# Mutations in a nanobody designed against a Deinococcus monooxygenase family protein

The target is an antibiotic biosynthesis monooxygenase family protein from Deinococcus.

Target sequence: MYARVVMVMIRQGKTEGTVEIFQDALIPVLREQAGFRGARLLTDANSGKGLMITLWESEAQMRANEASGFFREQLARFAPVLSAPPSAEHYEVSVSV

Starting nanobody (numbered sequentially, not by an antibody scheme): QVQLQESGGGLVQAGGSLRLSCAASGRVANADAMAWFRQTPGKEREFVAAIIKSRGITLYADSVKGRLTISRGNAKNTVSLQMNVLKPDDTAVYYCAADHSTPSRLTFYWGQGTQVTVSS

Predicted structure:
Amino acid sequence: MYARVVMVMIRQGKTEGTVEIFQDALIPVLREQAGFRGARLLTDANSGKGLMITLWESEAQMRANEASGFFREQLARFAPVLSAPPSAEHYEVSVSV
Amino acid sequence: QVQLQESGGGLVQAGGSLRLSCAASGRVANADAMAWFRQTPGKEREFVAAIIKSRGITLYADSVKGRLTISRGNAKNTVSLQMNVLKPDDTAVYYCAADHSTPSRLTFYWGQGTQVTVSS
């Protein structure tokens, strides 16, 4: 199982709006993606920092999702609630409970 | 070396137009996503517009929709921001951003910015 971890900076007062976009717009289209296994959104209202975590059955499926441009398109839809462009890193999930 | 060169900023009267340009080279020469952000002193940077070349998609902040247009420039690895019906509230430093992708990460790089000043 692999994870894509997106680091974001959320504009002041936009944490709730970011949660709504993630829940209502992003998750439904993620469920249609091959190999999608789950997602987490972590937020800290004090710092404005957030982590958008998507879980994938295989590294290949995660990379195919990224290479298609789907991921960049979805990130761009968050841009109005962000104070900076996001960054993303990839991890193998070594332990899951 | 990463190079993002913004140009086209300046002073303009309200209701006027400007065209900004950004050229990407080095690590961002083949960027798929390019974007404009702007910042006024004492405020957070805010999103203006983005283009995703692989998807053929453009996106805009609500505050600029219908007035500003992002498009590919004439030269490869450039984008333009056509700014029409400018308002004093559009006064800001405009920053170009472009992505760089490796197998393990995606990062955005910033230009130095170009000043746009709209006088009433």
């Amino acid at each position: 199982m692999y994870a894509r971890v997106v680091m974001v900076m959320i504009r002041q007062g936009k944490t709730e709006g970011t949660v709504e976009i993630f829940q209502d717009a992003l998750i439904p289209v993620l469920r249609e993606q091959a190999g999608f296994r789950g997602a987490r959104l972590l937020t800290d209202a004090n710092s404005g920092k957030g982590l958008m975590i998507t879980l994938w059955e295989s590294e290949a499926q995660m990379r195919a999702n990224e290479a298609s441009g789907f991921f960049r398109e979805q990130l761009a839809r968050f841009a109005p609630v962000l104070s900076a462009p996001p960054s993303a890193e990839h991890y193998e999930v070594s332990v899951s409970v | 070396q990463v190079q993002l060169q913004e140009s086209g900023g300046g002073l303009v009267q309200a209701g006027g137009s400007l065209r900004l340009s950004c050229a990407a080279s080095g690590r961002v020469a083949n960027a798929d996503a390019m974007a404009w952000f702007r910042q006024t002193p004492g405020k957070e940077r805010e999103f203006v517009a983005a283009i995703i070349k692989s998807r053929g998609i453009t996106l805009y902040a609500d505050s600029v929709k219908g007035r500003l247009t992002i498009s590919r420039g004439n030269a490869k690895n450039t984008v333009s921001l056509q700014m029409n019906v400018l308002k004093p509230d559009d006064t800001a430093v405009y920053y170009c951003a472009a992505d760089h992708s490796t197998p393990s990460r995606l990062t955005f790089y910033w230009g130095q910015g170009t000043q746009v000043t709209v006088s009433s």

All structures and mutation effects here are computed predictions, not experimental measurements.

## R55->P

Binder R55, in CDR2, packs against target G69 and E73, forms a salt bridge with E73 and hydrogen-bonds to the S68 backbone. With proline, predicted affinity is essentially unchanged. P55 keeps the packing without the polar bonds, suggesting that they add little here. The starting sequence remains the working design.

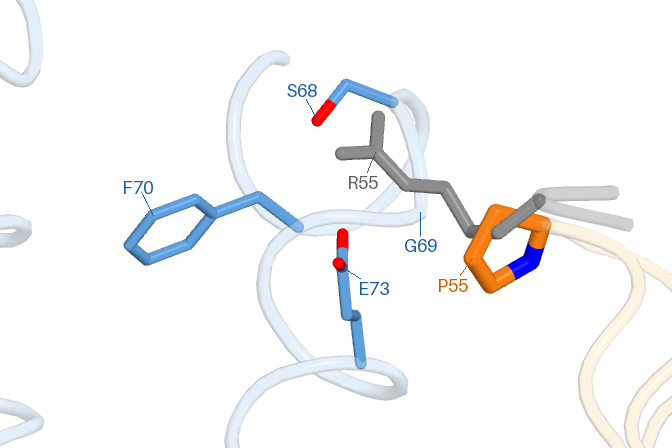
R55->P near target S68, G69, F70 and E73, with the old side chain gray, the new one orange and target residues blue. These views use one predicted model apiece and draw its polar contacts as dashes; the text goes by what most predictions agree on, which may be fewer bonds.

## S101->V/F108->L

In CDR3, S101 grazes target E66 and R72, while F108 rests on P85. The variant ranks far worse and is dropped. No reliable binding pose emerges. Valine may suit the charged neighbors poorly, but the two mutations cannot be separated.

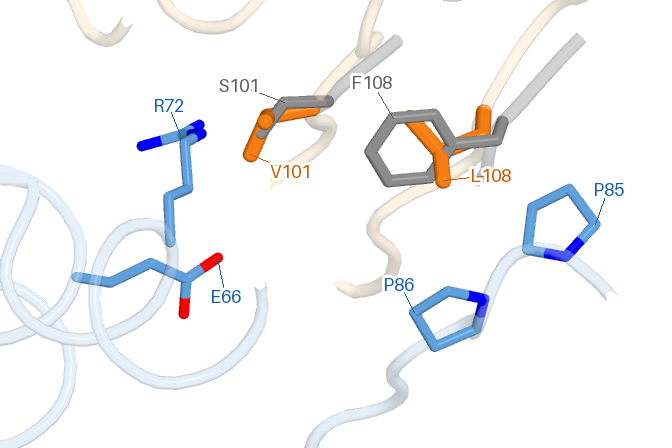
S101->V/F108->L with target E66, R72, P85 and P86.

## L59->F/P103->K

L59 in CDR2 touches target A76, and the backbone of P103 in CDR3 hydrogen-bonds to target R63 and H90. Predicted affinity rises, and this variant becomes the working design. F59 spans E73, A76 and R77 on a target helix, while K103 keeps the backbone bonds and packs against R63. Binder A33 also gains contact with target R72. Broader packing at either mutated site could explain the gain.

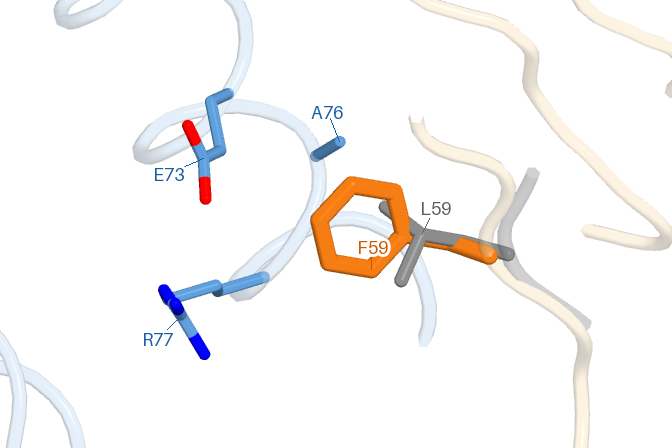
L59->F beside target E73, A76 and R77.

## I52->L/R105->D

I52 in CDR2 lies against target R72, and R105 in CDR3 forms a salt bridge with target E89. The pair is expected to hurt badly and is not kept. The complex cannot be modelled with confidence. Aspartate may be repelled by E89, and leucine's different branching may fit poorly against R72.

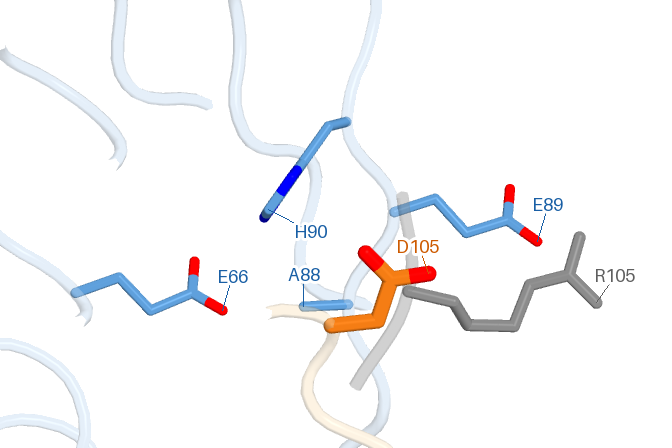
R105->D, laid onto the earlier design's pose, with target E66, A88, E89 and H90.

## F59->H/L106->R

F59 covers target E73, A76 and R77. L106 in CDR3 packs on target F71 and pairs its backbone with that of A88. The variant comes out far behind in the prediction and is discarded. Its pose is uncertain, but both mutations replace hydrophobic side chains with polar ones, and arginine may be particularly unwelcome near target F71 and R72.

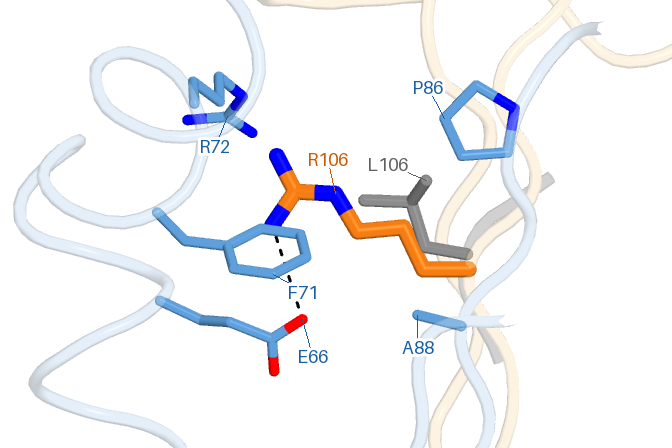
L106->R among target E66, F71, R72, P86 and A88.

## D99->Q/K103->Y

D99 in CDR3 forms a salt bridge with target R72, and K103 contacts target R63 and H90. Predicted affinity falls sharply, so the working design stands. Q99 still touches R72 but cannot pair with its charge, and binder A33 loses contact with it. Y103 retains the earlier contacts and adds a hydrogen bond to target E59, making the lost salt bridge the likelier cause.

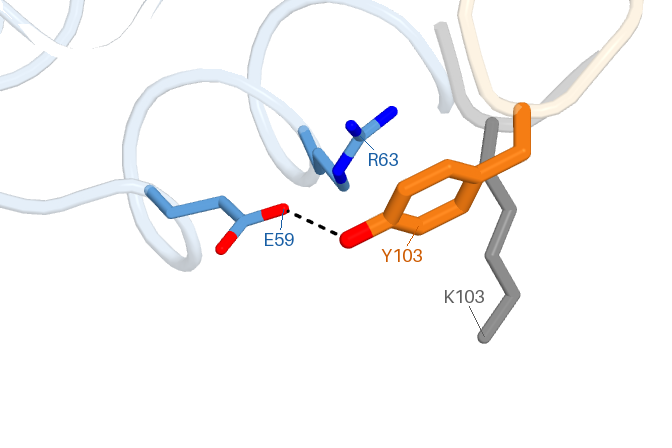
K103->Y with target E59 and R63.

## R55->Y/S104->V

R55 touches target G69 and pairs with E73, while S104 in CDR3 bonds backbone to backbone with target H90. This combination ranks much worse and is set aside. No dependable pose is found. Since proline was tolerated at 55, losing arginine seems an insufficient explanation; tyrosine's bulk or valine's effect on the loop may be responsible.

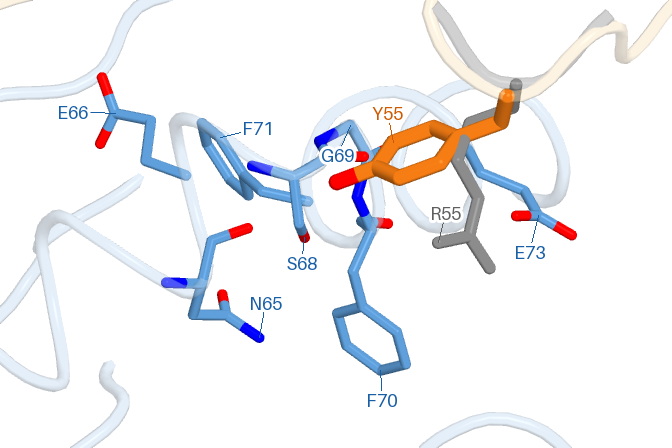
R55->Y, laid onto the earlier design's pose, with target N65, E66, S68, G69, F70, F71 and E73.

## D99->S

D99 packs against target R72 and balances its charge. Serine is expected to hurt, and aspartate is retained. S99 makes no persistent target contact, and although some packing appears elsewhere, binder A33 and F59 lose touch with target R72 and E73, respectively. This single mutation supports a real role for the salt bridge in the model.

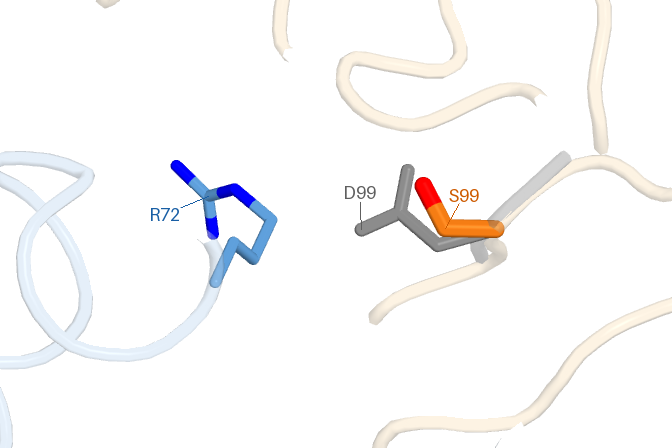
D99->S opposite target R72.

## I57->T

I57 in CDR2 sits against target E73. The threonine variant comes out ahead in the prediction and is carried forward. T57 keeps the packing and adds a hydrogen bond to E73, which binder I52 now also touches, although binder E46 loses its salt bridge to target R11. A hydroxyl probably suits the carboxylate better than a purely hydrocarbon side chain does.

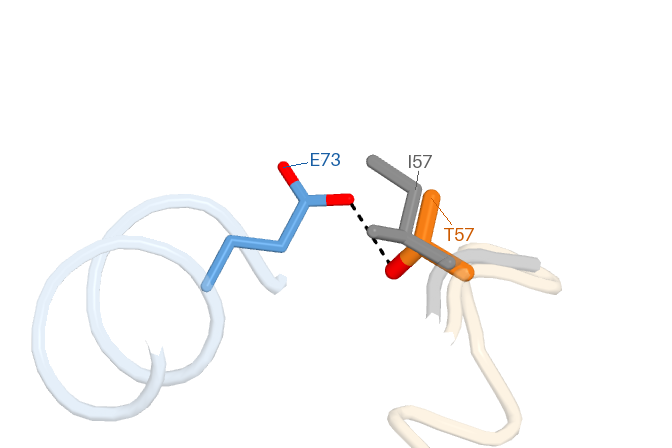
I57->T beside target E73.

## I52->Q/T57->Y

I52 contacts target R72 and E73, and T57 hydrogen-bonds to E73. Predicted affinity drops steeply, and neither mutation is adopted. The model settles on no credible pose. Replacing two compact, beta-branched residues with longer ones may spoil the fit of CDR2 against the helix.

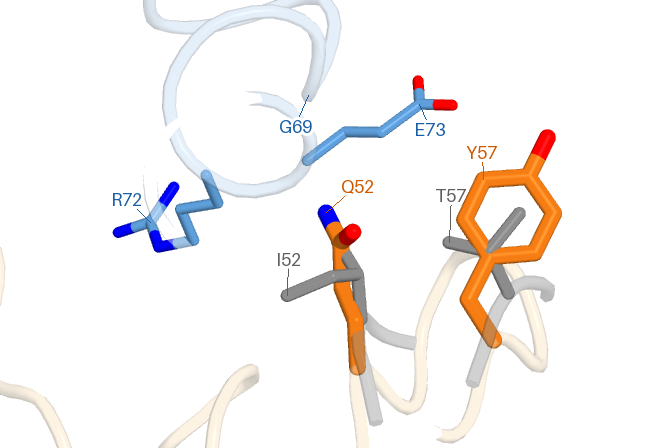
I52->Q/T57->Y with target G69, R72 and E73.

## R105->G/F108->I

In the working design, R105 packs on target E89 without a salt bridge, and F108 lies on P85 and P86. The variant ranks better and becomes the new working design. The G105 backbone hydrogen-bonds to target H90, and I108 extends its packing to S87. Among other shifts, binder L106 reaches target E66, and binder E44 pairs with target R11. Smaller side chains may let CDR3 settle closer to the target strand, though neither mutation can be credited alone.

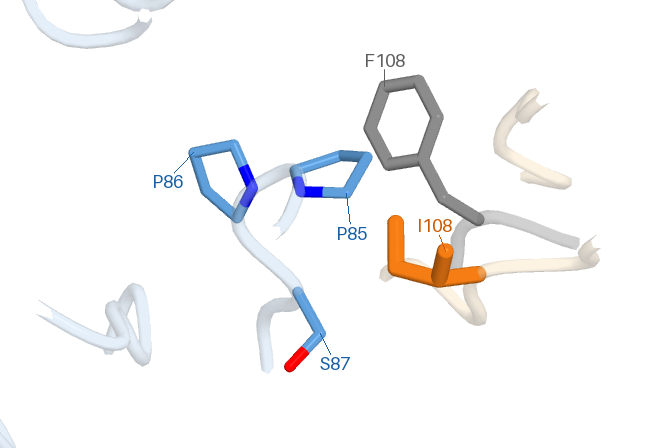
F108->I over target P85, P86 and S87.

## I52->Y

I52 packs against target R72 and E73. Tyrosine is expected to hurt severely, so isoleucine stays. With no trustworthy pose, the cause must be inferred, but the ring is probably too large for this site. Together with the leucine and glutamine variants, this suggests a preference for isoleucine's shape.

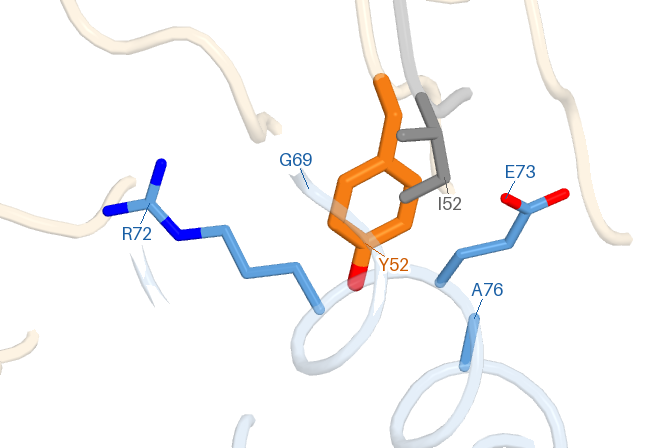
I52->Y among target G69, R72, E73 and A76.

## F59->L/T102->N

F59 now packs on target E73 and A76, while T102 in CDR3 only brushes R63 and H90. The pair comes out behind in the prediction and is not carried forward. L59 reaches only A76, N102 remains peripheral, and binder S101 loses a hydrogen bond to target R72. Reduced helix coverage fits the earlier gain with F59, although T102->N may contribute.

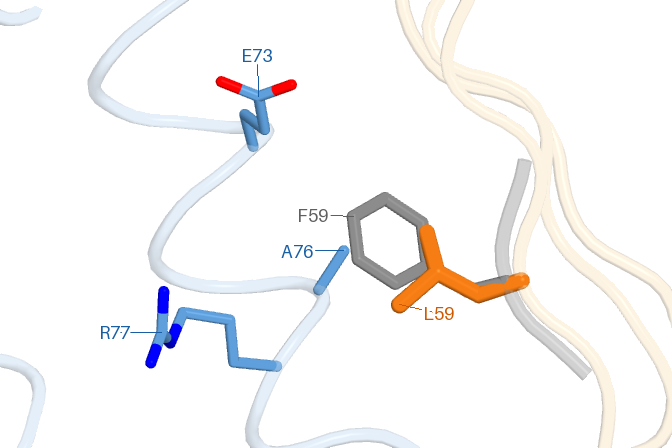
F59->L beside target E73, A76 and R77.

## L106->I/I108->V

L106 contacts target E66, F71, S87 and A88, and I108 covers P85, P86 and S87. Predicted affinity rises, and both mutations enter the working design. I106 keeps the backbone pairing with A88 but no longer touches S87, and V108 gives up P86. The contacts do not explain the gain; beta-branched isoleucine may favor an extended backbone at 106.

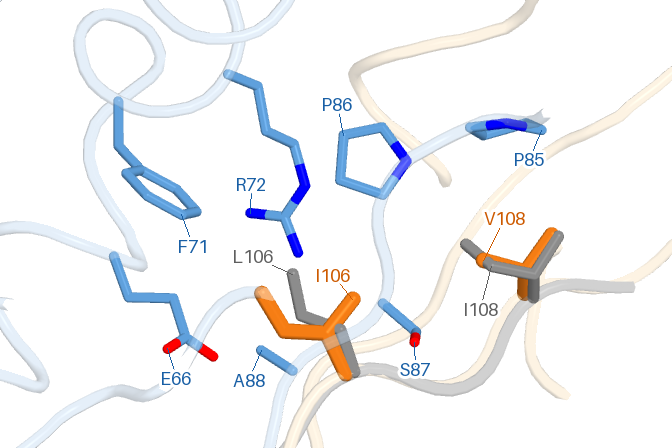
L106->I/I108->V with target E66, F71, R72, P85, P86, S87 and A88.

## K103->N/I106->Y

K103 bonds through its backbone to target R63 and H90, while I106 packs on E66, F71 and A88. The variant ranks worse, leaving the working design unchanged. Both positions keep their backbone bonds, but Y106 exchanges contact with F71 for S87. Binder S101 also loses a hydrogen bond to target E66, and binder F59 loses contact with target R77. Tyrosine may fit less well toward F71, though N103 could share the blame.

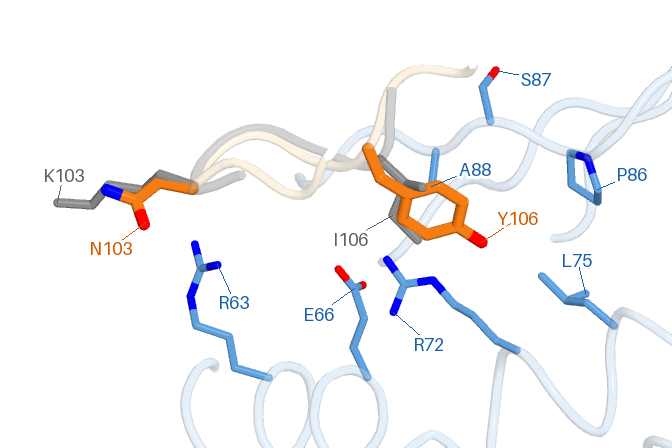
K103->N/I106->Y with target R63, E66, R72, L75, P86, S87 and A88.

## I106->D/V108->Q

I106 lies against target E66, F71 and A88, and V108 against P85 and S87. Predicted affinity falls a long way, and the variant is dropped. D106 forms a salt bridge with R72 but sits close to the like-charged E66 and loses F71. Q108 hydrogen-bonds to the P85 backbone but loses S87, and binder A33 and D99 no longer pack on target R72. The new polar bonds apparently cannot offset the repulsion and lost packing.

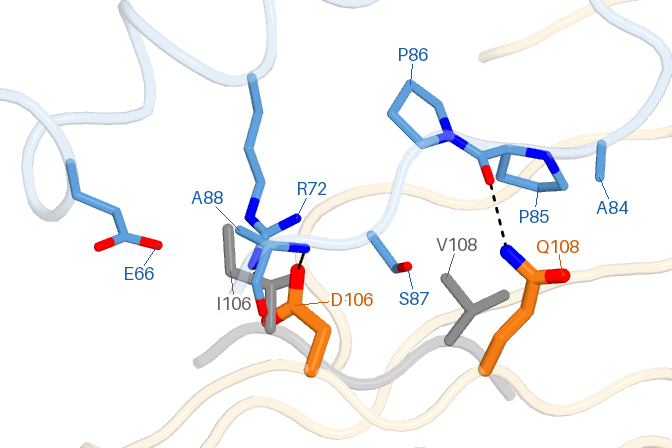
I106->D/V108->Q with target E66, R72, A84, P85, P86, S87 and A88.

## D99->S

D99 still forms its salt bridge with target R72 in the updated working design. On this background, serine ranks far worse and is not kept. The nanobody adopts a different pose, with S99 touching target P85 and hydrogen-bonding to its backbone. The D99–R72 pair may therefore help fix the binder's orientation.

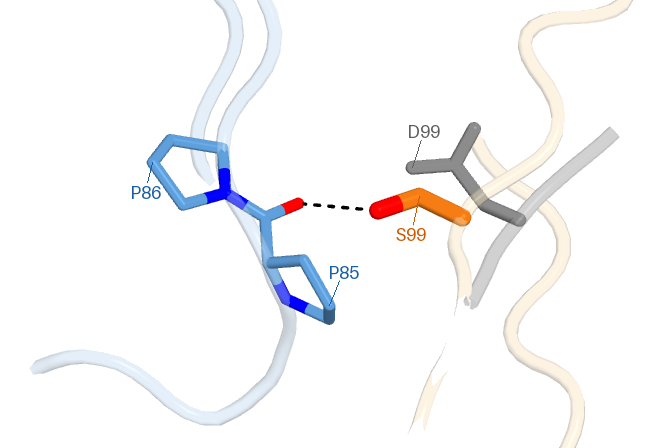
D99->S near target P85 and P86, with the old binder laid onto the new pose.

## The resulting design

The best design carries I57->T/L59->F/P103->K/R105->G/L106->I/F108->V. It ranks far better than the starting nanobody, and its interface is predicted with confidence.

Final sequence: QVQLQESGGGLVQAGGSLRLSCAASGRVANADAMAWFRQTPGKEREFVAAIIKSRGTTFYADSVKGRLTISRGNAKNTVSLQMNVLKPDDTAVYYCAADHSTKSGITVYWGQGTQVTVSS

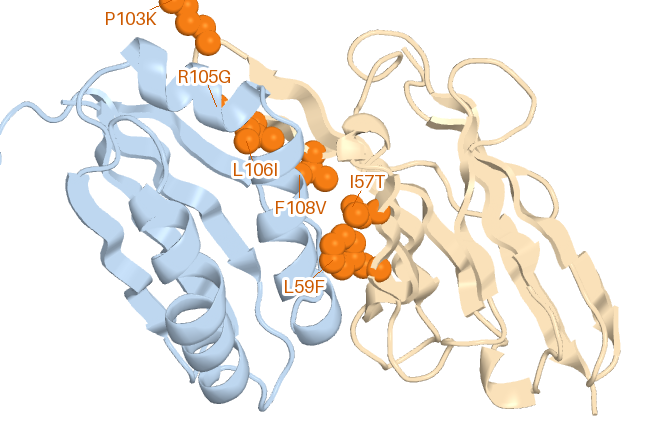
The whole final complex, with the target pale blue, the binder pale orange and side chains that differ from the start as orange spheres.

## What the predictions favor

Along the target helix carrying R72 and E73, the predictions favor aspartate at binder position 99 to pair with R72, isoleucine at 52, and a small hydrogen-bonding threonine at 57 for E73. These have the clearest support, from single mutations. Paired mutations also point to phenylalanine at 59, covering E73, A76 and R77. Position 55 tolerated the loss of its salt bridge in the starting design.

Along the target's S87–H90 strand, CDR3 positions 103 to 106 supply backbone hydrogen bonds. The preferred combination is K103, S104 and G105, followed by compact aliphatic residues at 106, toward target F71, and at 108, over target P85 and S87. Binder S101 hydrogen-bonds to target E66 and R72.

The framework completes the modelled interface, though it was never varied. Binder F37, F47 and W110 cover the target's proline-containing stretch from A79 to P85, and binder E44 and E46 meet target R11.

The predictions argue against removing the charge at 99 or placing a large ring at 52. Less directly, they disfavor charged or aromatic residues at 106, an acid at 105 and a polar side chain at 108. Extra polar bonds are not expected to help when they cost packing or bring like charges together.